Substitutions in a minibinder against a Negativicutes nucleotidyltransferase domain protein

The target is a nucleotidyltransferase domain protein from Negativicutes.

Target sequence: MSKQTNVRENLESVIRVIQNSIDVKKIYLFGSYTDNTYTDDSDLDLCIVASLAGLRKIDILRKIRKAMMQDVDMPVDLLVYDDDEFNERVVSAATMEHKIAHEGVLLYEQ

Starting binder sequence: QNLDGVPVSEEDIRAIVEDTMKKEDFFNLAIFNRLMELARRFAAGDKEVEKEIEEEEDQVLVLFFFKVRRRIRRLKRRRLRQ

This is the structural model for those sequences.
């Protein structure tokens, strides 16, 4: 009960943090929270598709994680992709990106 | 508490890695092998593993490592309490 309410509020905060941090195109939720297989040990799994404009993924992730420390109180796993990179990889059914786009939940689209 | 000295066997590591990839319904042999190597080093207390992960380009490997790391830490905490 309270964990599910907490998840929704944290998810809203994470989406806001990401939008404020980068030029985000899409945010997907994937993993155990999409099919109710999560446990107390589970992180929120989010995939960010954005215009990276030559910025390194590690620098973007550090910026977002710092911003999340103030507003988010649960563990979050983040993947980050440049828009062109994601769209190219998603075409192949053998990739995790394909699985995310087809089985995940689109939480935000620019 | 210091988790570096809590033992984790090869069998423990393999079980965690295999289950983690099974739960995501995604398997890649190169990722599995690399993940096993990283998990062994992490469980043994190698501090350089996390620095290597920060520079890793394969985001799927990074995701799986963090999931495996969390499970290894939980196992160590459980054993420390016993």
């Amino acid at each position: 009960m309270s964990k599910q309410t907490n998840v929704r509020e944290n998810l809203e905060s994470v989406i806001r943090v990401i939008q404020n941090s980068i030029d985000v195109k899409k945010i997907y939720l994937f993993g155990s929270y999409t099919d109710n297989t999560y446990t107390d040990d589970s992180d929120l799994d989010l995939c960010i598709v954005a215009s990276l404009a030559g910025l390194r993924k590690i620098d973007i992730l550090r910026k977002i994680r710092k911003a999340m420390m103030q507003d988010v109180d649960m563990p979050v796993d983040l993947l980050v992709y440049d828009d062109d990179e994601f769209n190219e990889r998603v075409v192949s059914a053998a990739t995790m990106e394909h699985k995310i786009a087809h089985e995940g939940v689109l939480l935000y689209e620019q | 508490q210091n988790l570096d000295g809590v033992p984790v066997s090869e069998e423990d590591i393999r079980a965690i890695v295999e289950d983690t990839m099974k739960k995501e319904d995604f398997f890649n042999l190169a990722i599995f092998n690399r993940l096993m190597e990283l998990a062994r080093r992490f469980a043994a207390g190698d501090k350089e593993v996390e620095k290597e992960i920060e520079e890793e380009e394969d985001q799927v490997l990074v995701l799986f490592f963090f999931k495996v790391r969390r499970r290894i830490r939980r196992l160590k905490r459980r054993r420390l309490r016993q």

All structures and changes in binding described here come from computation, not experiment.

Candidate 1 is Q59E+F64L+F66R, all in binder helix 4. Gln59 rests against target Lys57, Phe64 has no consistent partner, and Phe66 grazes target Arg65 and Asp77. Predicted binding is weaker, so the starting design remains the baseline. The variant cannot be placed reliably on the target, and the loss cannot be assigned to any one substitution.

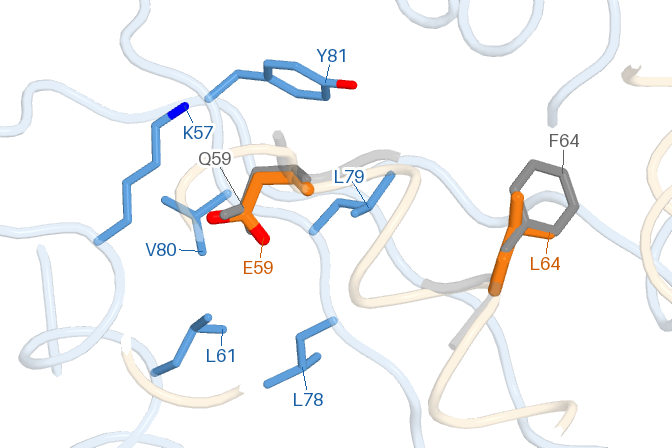
Q59E and F64L near target Lys57, Leu79 and Tyr81, with old side chains in gray, new ones in orange and target residues in blue. In every panel, a dashed line is a polar contact in that particular model; a bond that most other predictions lack is treated as absent in the text.

Candidate 2 is E24L, in helix 1, where Glu24 sits close to the similarly charged target Asp45. Predicted binding is stronger, and E24L enters the baseline. Leu24 lies against target Phe30, while binder Asp25 gains a backbone hydrogen bond to target Lys99 and binder Lys67 a salt bridge to target Asp43. The likely benefit is that a repulsion between carboxylates gives way to a hydrophobic contact.

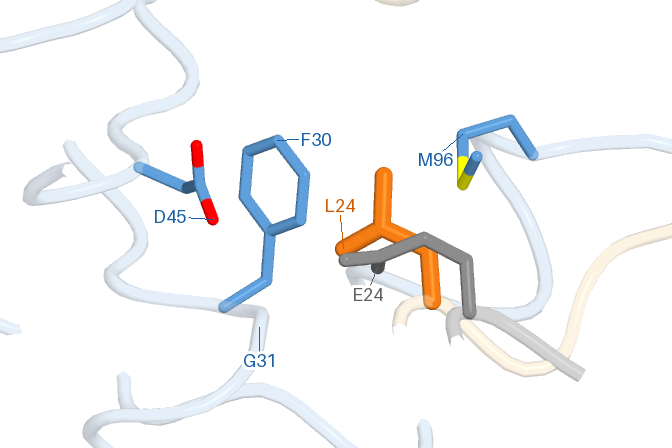
E24L with target Phe30, Gly31, Asp45 and Met96.

Candidate 3 is E57M+R70F+R74M. Loop residue Glu57 only brushes target Lys57, but in helix 4 Arg70 forms salt bridges with target Asp43 and Asp77, and Arg74 with target Asp41. The combination is predicted to be very harmful and is dropped. No dependable bound arrangement emerges, plausibly because nonpolar side chains cannot replace the arginines' pairing with an acidic surface.

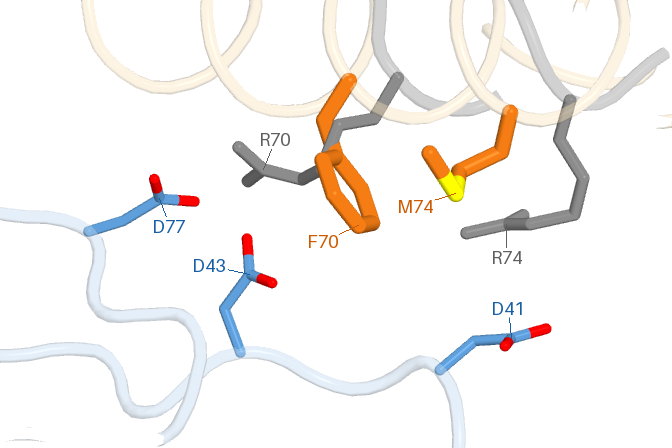
R70F and R74M with target Asp41, Asp43 and Asp77.

Candidate 4, K67R, changes the helix 4 lysine that bridges target Asp43, Asp45 and Asp77. Predicted binding is much weaker, and the lysine stays. The binder's position becomes uncertain even though the charge is preserved. This suggests that shape matters: lysine's compact ammonium group may fit among the carboxylates better than arginine's broad, flat guanidinium.

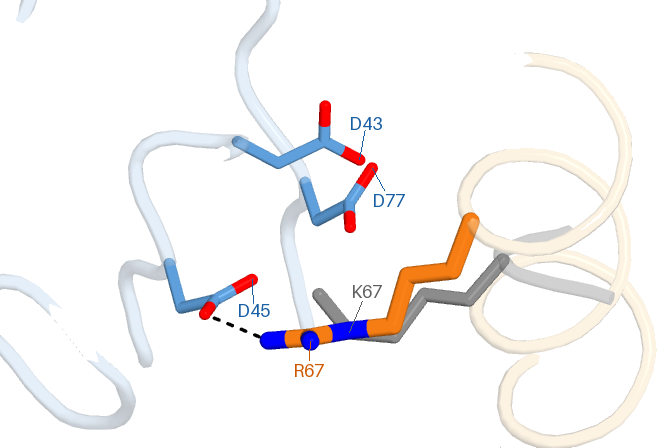
K67R with target Asp43, Asp45 and Asp77.

Candidate 5 is D19N, at a helix 1 position with no lasting target contact. Predicted binding is essentially unchanged, and the baseline stands. Asn19 also stays clear of the target. Packing is lost between binder Phe26 and target Thr95 and between binder Leu63 and target Phe30, apparently at little cost.

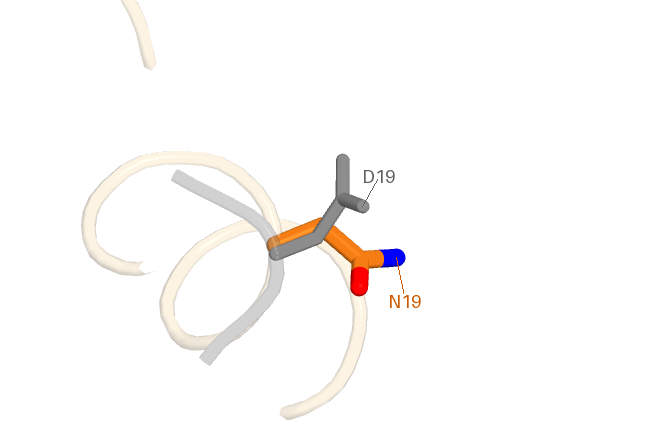
D19N, with no target residue near enough to show.

Candidate 6 is E54Q+K67I+R70A. Glu54 in helix 3 pairs with target Arg62, while Lys67 and Arg70 share target Asp43 and Asp77, the lysine also reaching Asp45. Predicted binding is far weaker, and none of the three is kept. The complex has no trustworthy model. Removing so much charge pairing is a likely cause, though the individual effects cannot be separated.

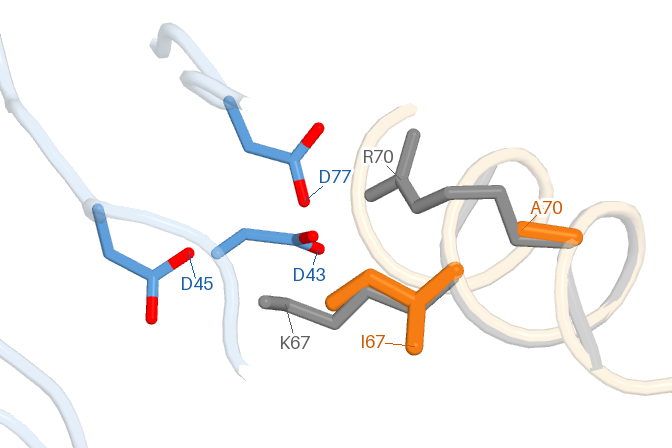
K67I and R70A overlaid on the baseline pose, with target Asp43, Asp45 and Asp77.

Candidate 7, K67Y, puts an aromatic ring where the lysine meets target Asp43, Asp45 and Asp77. It is predicted to be very harmful and is set aside. No binding mode is well supported, presumably because tyrosine is bulky and brings no positive charge to offset the clustered aspartates.

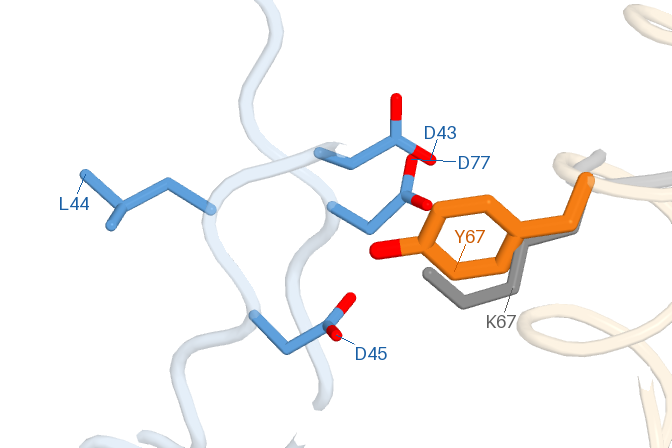
K67Y overlaid on the baseline pose, with target Asp43, Leu44, Asp45 and Asp77.

Candidate 8 is E18L+F66R+R79L. Binder Glu18 in helix 1 and Arg79 in helix 4 have no regular target partners, and Phe66 lightly touches target Arg65 and Asp77. The set is predicted to be helpful, and all three join E24L in the baseline. Neither new leucine engages the target, and Arg66 lies near the like charge of target Arg65. Binder Leu24 adds packing against target Met96, but the contacts at the substituted positions do not explain the gain.

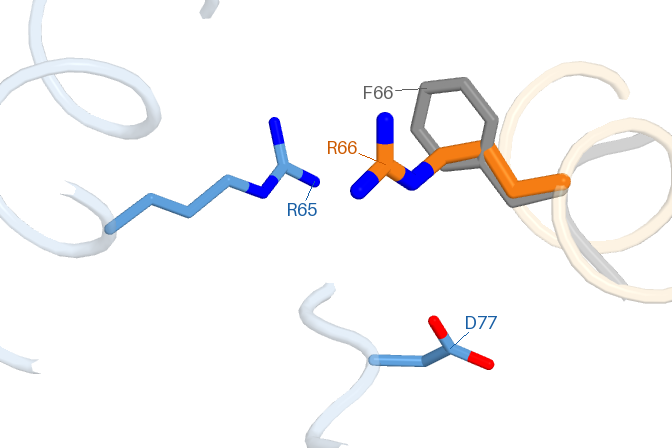
F66R with target Arg65 and Asp77.

Candidate 9 is D25R+F26L+K67H. In the loop after helix 1, Asp25 holds target Lys99 through packing, a salt bridge and a backbone hydrogen bond, and Phe26 lies on target Thr95 and Met96. Lys67 sits in the target's aspartate cluster. Predicted binding is much weaker, leaving the baseline as it is. The variant has no credible placement. Arg25 could repel target Lys99, and a short, mostly neutral histidine probably replaces Lys67 poorly, but neither effect is isolated.

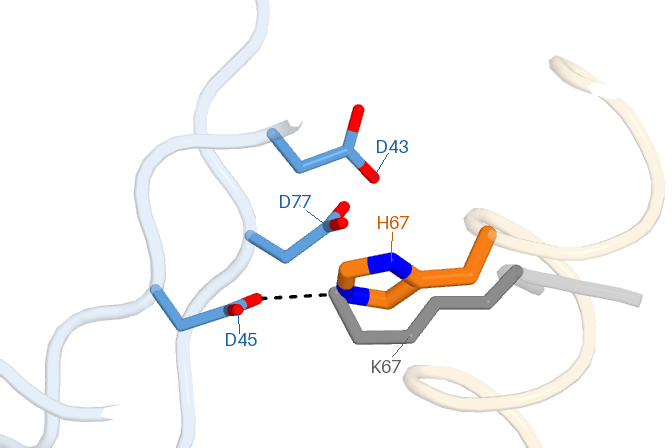
K67H with target Asp43, Asp45 and Asp77.

Candidate 10 is E54V+L63F+R74L. Glu54 and Arg74 form salt bridges with target Arg62 and Asp41 respectively, and Leu63 in helix 4 contacts target Phe30, Asp77 and Leu79. The set is predicted to be harmless but no improvement, so it is not adopted. Phe63 keeps the leucine's partners and adds target Asp45 and Leu78. Both salt bridges disappear, leaving Val54 with a backbone hydrogen bond to target Arg62 and Leu74 resting on target Asp41. Added packing may be balancing lost charge pairing.

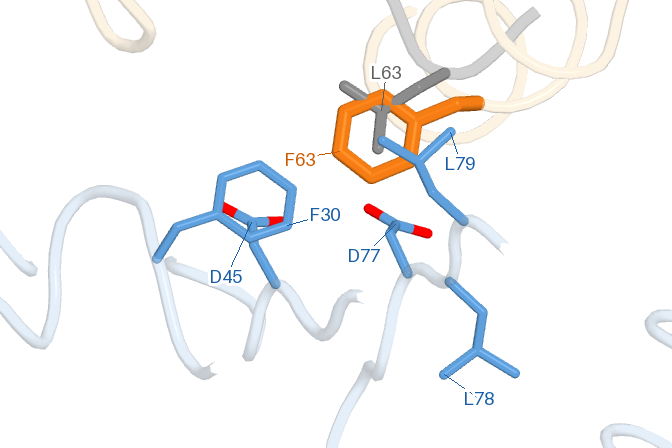
L63F with target Phe30, Asp45, Asp77, Leu78 and Leu79.

Candidate 11, D25G, removes a loop side chain that pairs with target Lys99 but also lies near the acidic target Glu103. Predicted binding is weaker, and Asp25 is retained. Glycine preserves the backbone hydrogen bond to target Lys99 but loses the salt bridge and packing. Those losses, perhaps with a more flexible loop, seem to outweigh new contacts along binder helix 4.

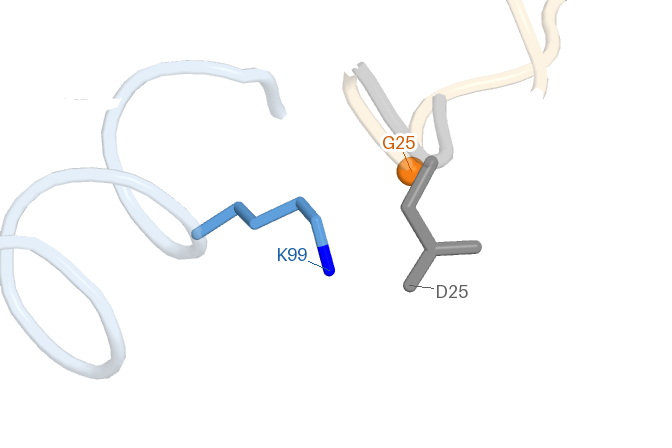
D25G with target Lys99.

Candidate 12 is R74N, at the helix 4 arginine that lies against target Asp41 and pairs with its charge. The substitution is predicted to be harmful and is not kept. The shorter, neutral asparagine hardly reaches that aspartate. A new salt bridge from binder Arg66 to target Asp77 apparently fails to compensate.

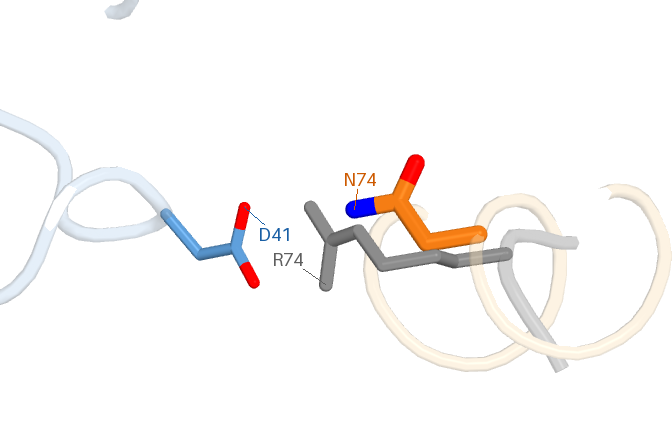
R74N with target Asp41.

Candidate 13 is F26W+L63E+K67R. Phe26 touches target Thr95 and Met96, Leu63 touches target Phe30, Asp77 and Leu79, and Lys67 bridges the aspartate cluster. Predicted binding is far weaker, and the baseline holds. The binder shifts on the target, with Trp26 finding no stable partner and binder Val60 and Phe64 leaving target Met96. Glu63 pairs with target Arg65 but sits near the like charge of target Asp77. Arg67 reaches the same aspartates as the lysine did, so those salt bridges alone appear insufficient.

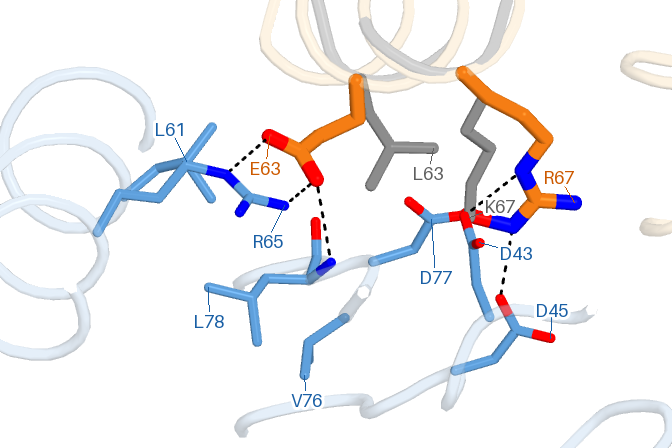
L63E and K67R with target Asp43, Asp45, Arg65 and Asp77, the baseline binder overlaid on the new pose.

Candidate 14, V60T, swaps a methyl group for a hydroxyl where helix 4 meets target Met96. It is predicted to be very harmful, and Val60 stays. Thr60 still contacts the methionine, and the binder even gains contacts elsewhere, so these do not account for the loss. One possibility is that the hydroxyl gives up water without finding a good partner in a nonpolar site.

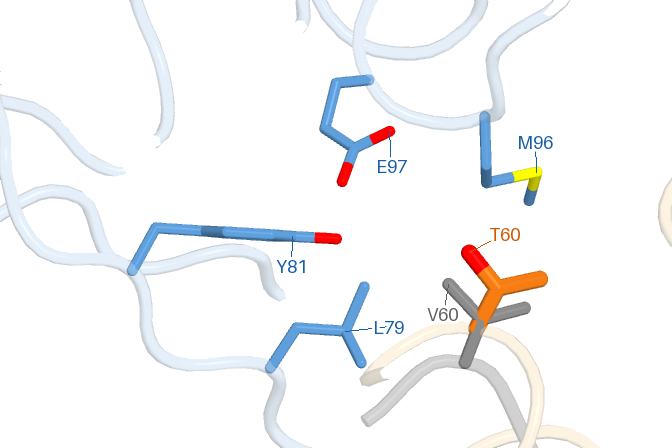
V60T with target Leu79, Tyr81, Met96 and Glu97.

Candidate 15 is Q59M+V60F+K67H, replacing helix 4 residues that contact target Lys57, Met96 and the aspartate cluster respectively. Predicted binding is much weaker, and the set is discarded. No reliable complex is obtained. Losing Lys67 fits the earlier results, and phenylalanine may crowd the valine's site, but their shares are unknown.

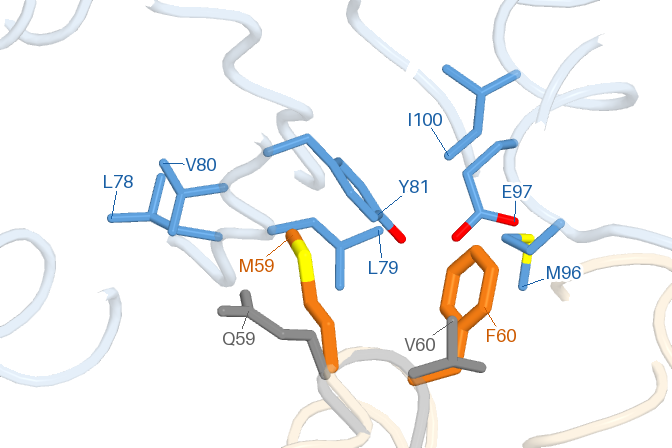
Q59M and V60F overlaid on the baseline pose, with target Leu79, Val80, Tyr81 and Met96.

Candidate 16 is L24H, at the helix 1 leucine lying against target Phe30 and Met96. Predicted binding is weaker, so the leucine remains. His24 keeps both contacts and adds a hydrogen bond to target Asp45. The contacts alone would not suggest a loss; partly burying a polar ring may cost more than that bond returns.

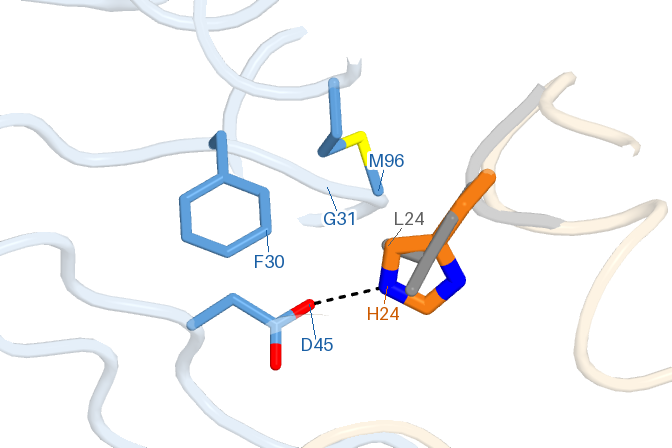
L24H with target Phe30, Gly31, Asp45 and Met96.

Candidate 17 is D46E, in a binder loop that makes no persistent contact with the target. Predicted binding is about the same, and the baseline is unchanged. Glu46 likewise has no partner, and a slightly longer side chain of the same charge probably matters little here.

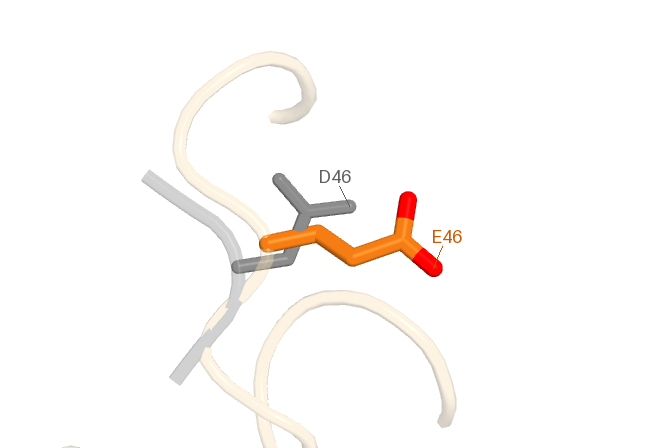
D46E, with no target residue near enough to show.

Candidate 18, L24E, restores the starting glutamate in place of the leucine that touches target Phe30 and Met96. The reversal is predicted to be very harmful and is rejected. Glu24 loses that packing and again approaches target Asp45, while binder Phe64 comes off target Met96 and binder Lys67 no longer packs against target Asp77. Together with L24H, this suggests that the site prefers a nonpolar side chain and especially disfavors a negative one.

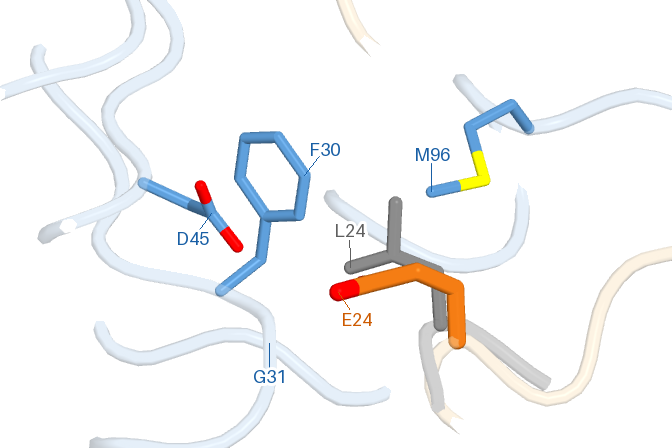
L24E with target Phe30, Gly31, Asp45 and Met96.

Candidate 19 is L63F alone, at the helix 4 leucine contacting target Phe30, Asp77 and Leu79. Predicted binding is stronger, and the substitution is adopted. The ring also reaches target Asp45 and Leu78. Binder Glu54 gains a backbone hydrogen bond to target Arg62, Glu57 a salt bridge to target Arg56, and Gln59 packing against target Leu79, although binder Leu24 and Phe26 lose target Met96 and Thr95 respectively. The larger, flat side chain probably covers the target's strands more fully. The result also implies that E54V+R74L together cancel this benefit in candidate 10.

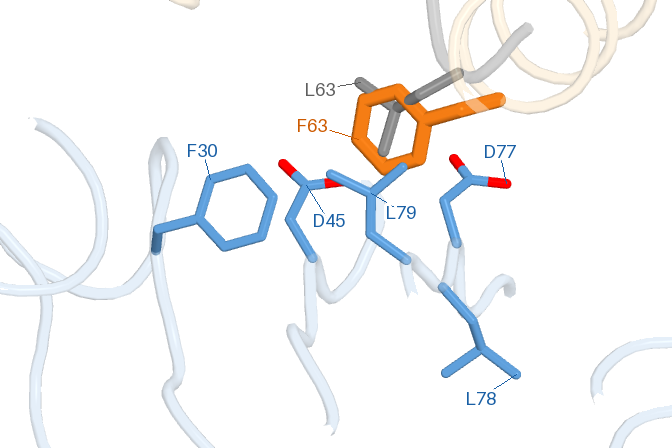
L63F with target Phe30, Asp45, Asp77, Leu78 and Leu79.

The best design overall carries E18L+E24L+L63F+F66R+R79L. Its predicted binding is much stronger than that of the starting binder, and its interface is modelled with confidence.

Final binder sequence: QNLDGVPVSEEDIRAIVLDTMKKLDFFNLAIFNRLMELARRFAAGDKEVEKEIEEEEDQVLVFFFRKVRRRIRRLKRRLLRQ

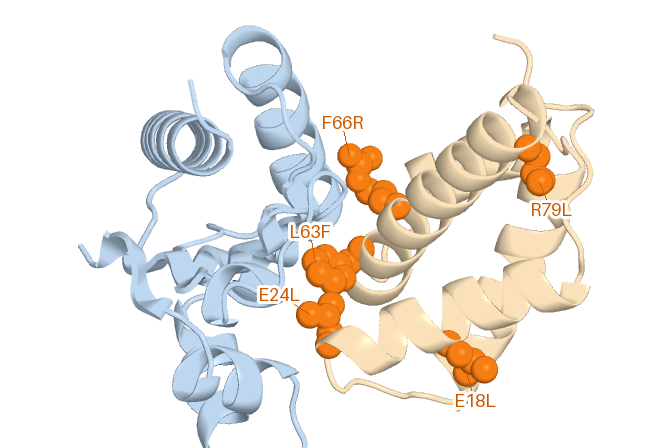
The whole final complex, with the target in pale blue, the binder in pale orange and side chains that differ from the start as orange spheres.

For this target, the predictions favor a binder helix that presents positive charges to the acidic patch, with hydrophobic packing alongside. Binder position 67 favors lysine among target Asp43, Asp45 and Asp77: every candidate that replaces it, even with arginine, has much weaker predicted binding. Arginine suits position 74, opposite target Asp41. Binder Arg70, which pairs with target Asp43 and Asp77, also looks worth keeping, although it is changed only in combinations.

For packing, the predictions favor leucine at binder position 24 against target Phe30, phenylalanine at 63 across target Phe30 and the Asp77 to Leu79 strand, and valine over threonine at 60 near target Met96. In the binder loop, aspartate at 25 suits target Lys99, and Phe26 covers target Met96, though its contribution is not tested alone. E18L, F66R and R79L are supported only as a group. The changes to avoid are an acidic side chain beside the target's aspartates, a polar one at binder position 24 or 60, and the loss of the charged side chains that reach the acidic patch or target Lys99.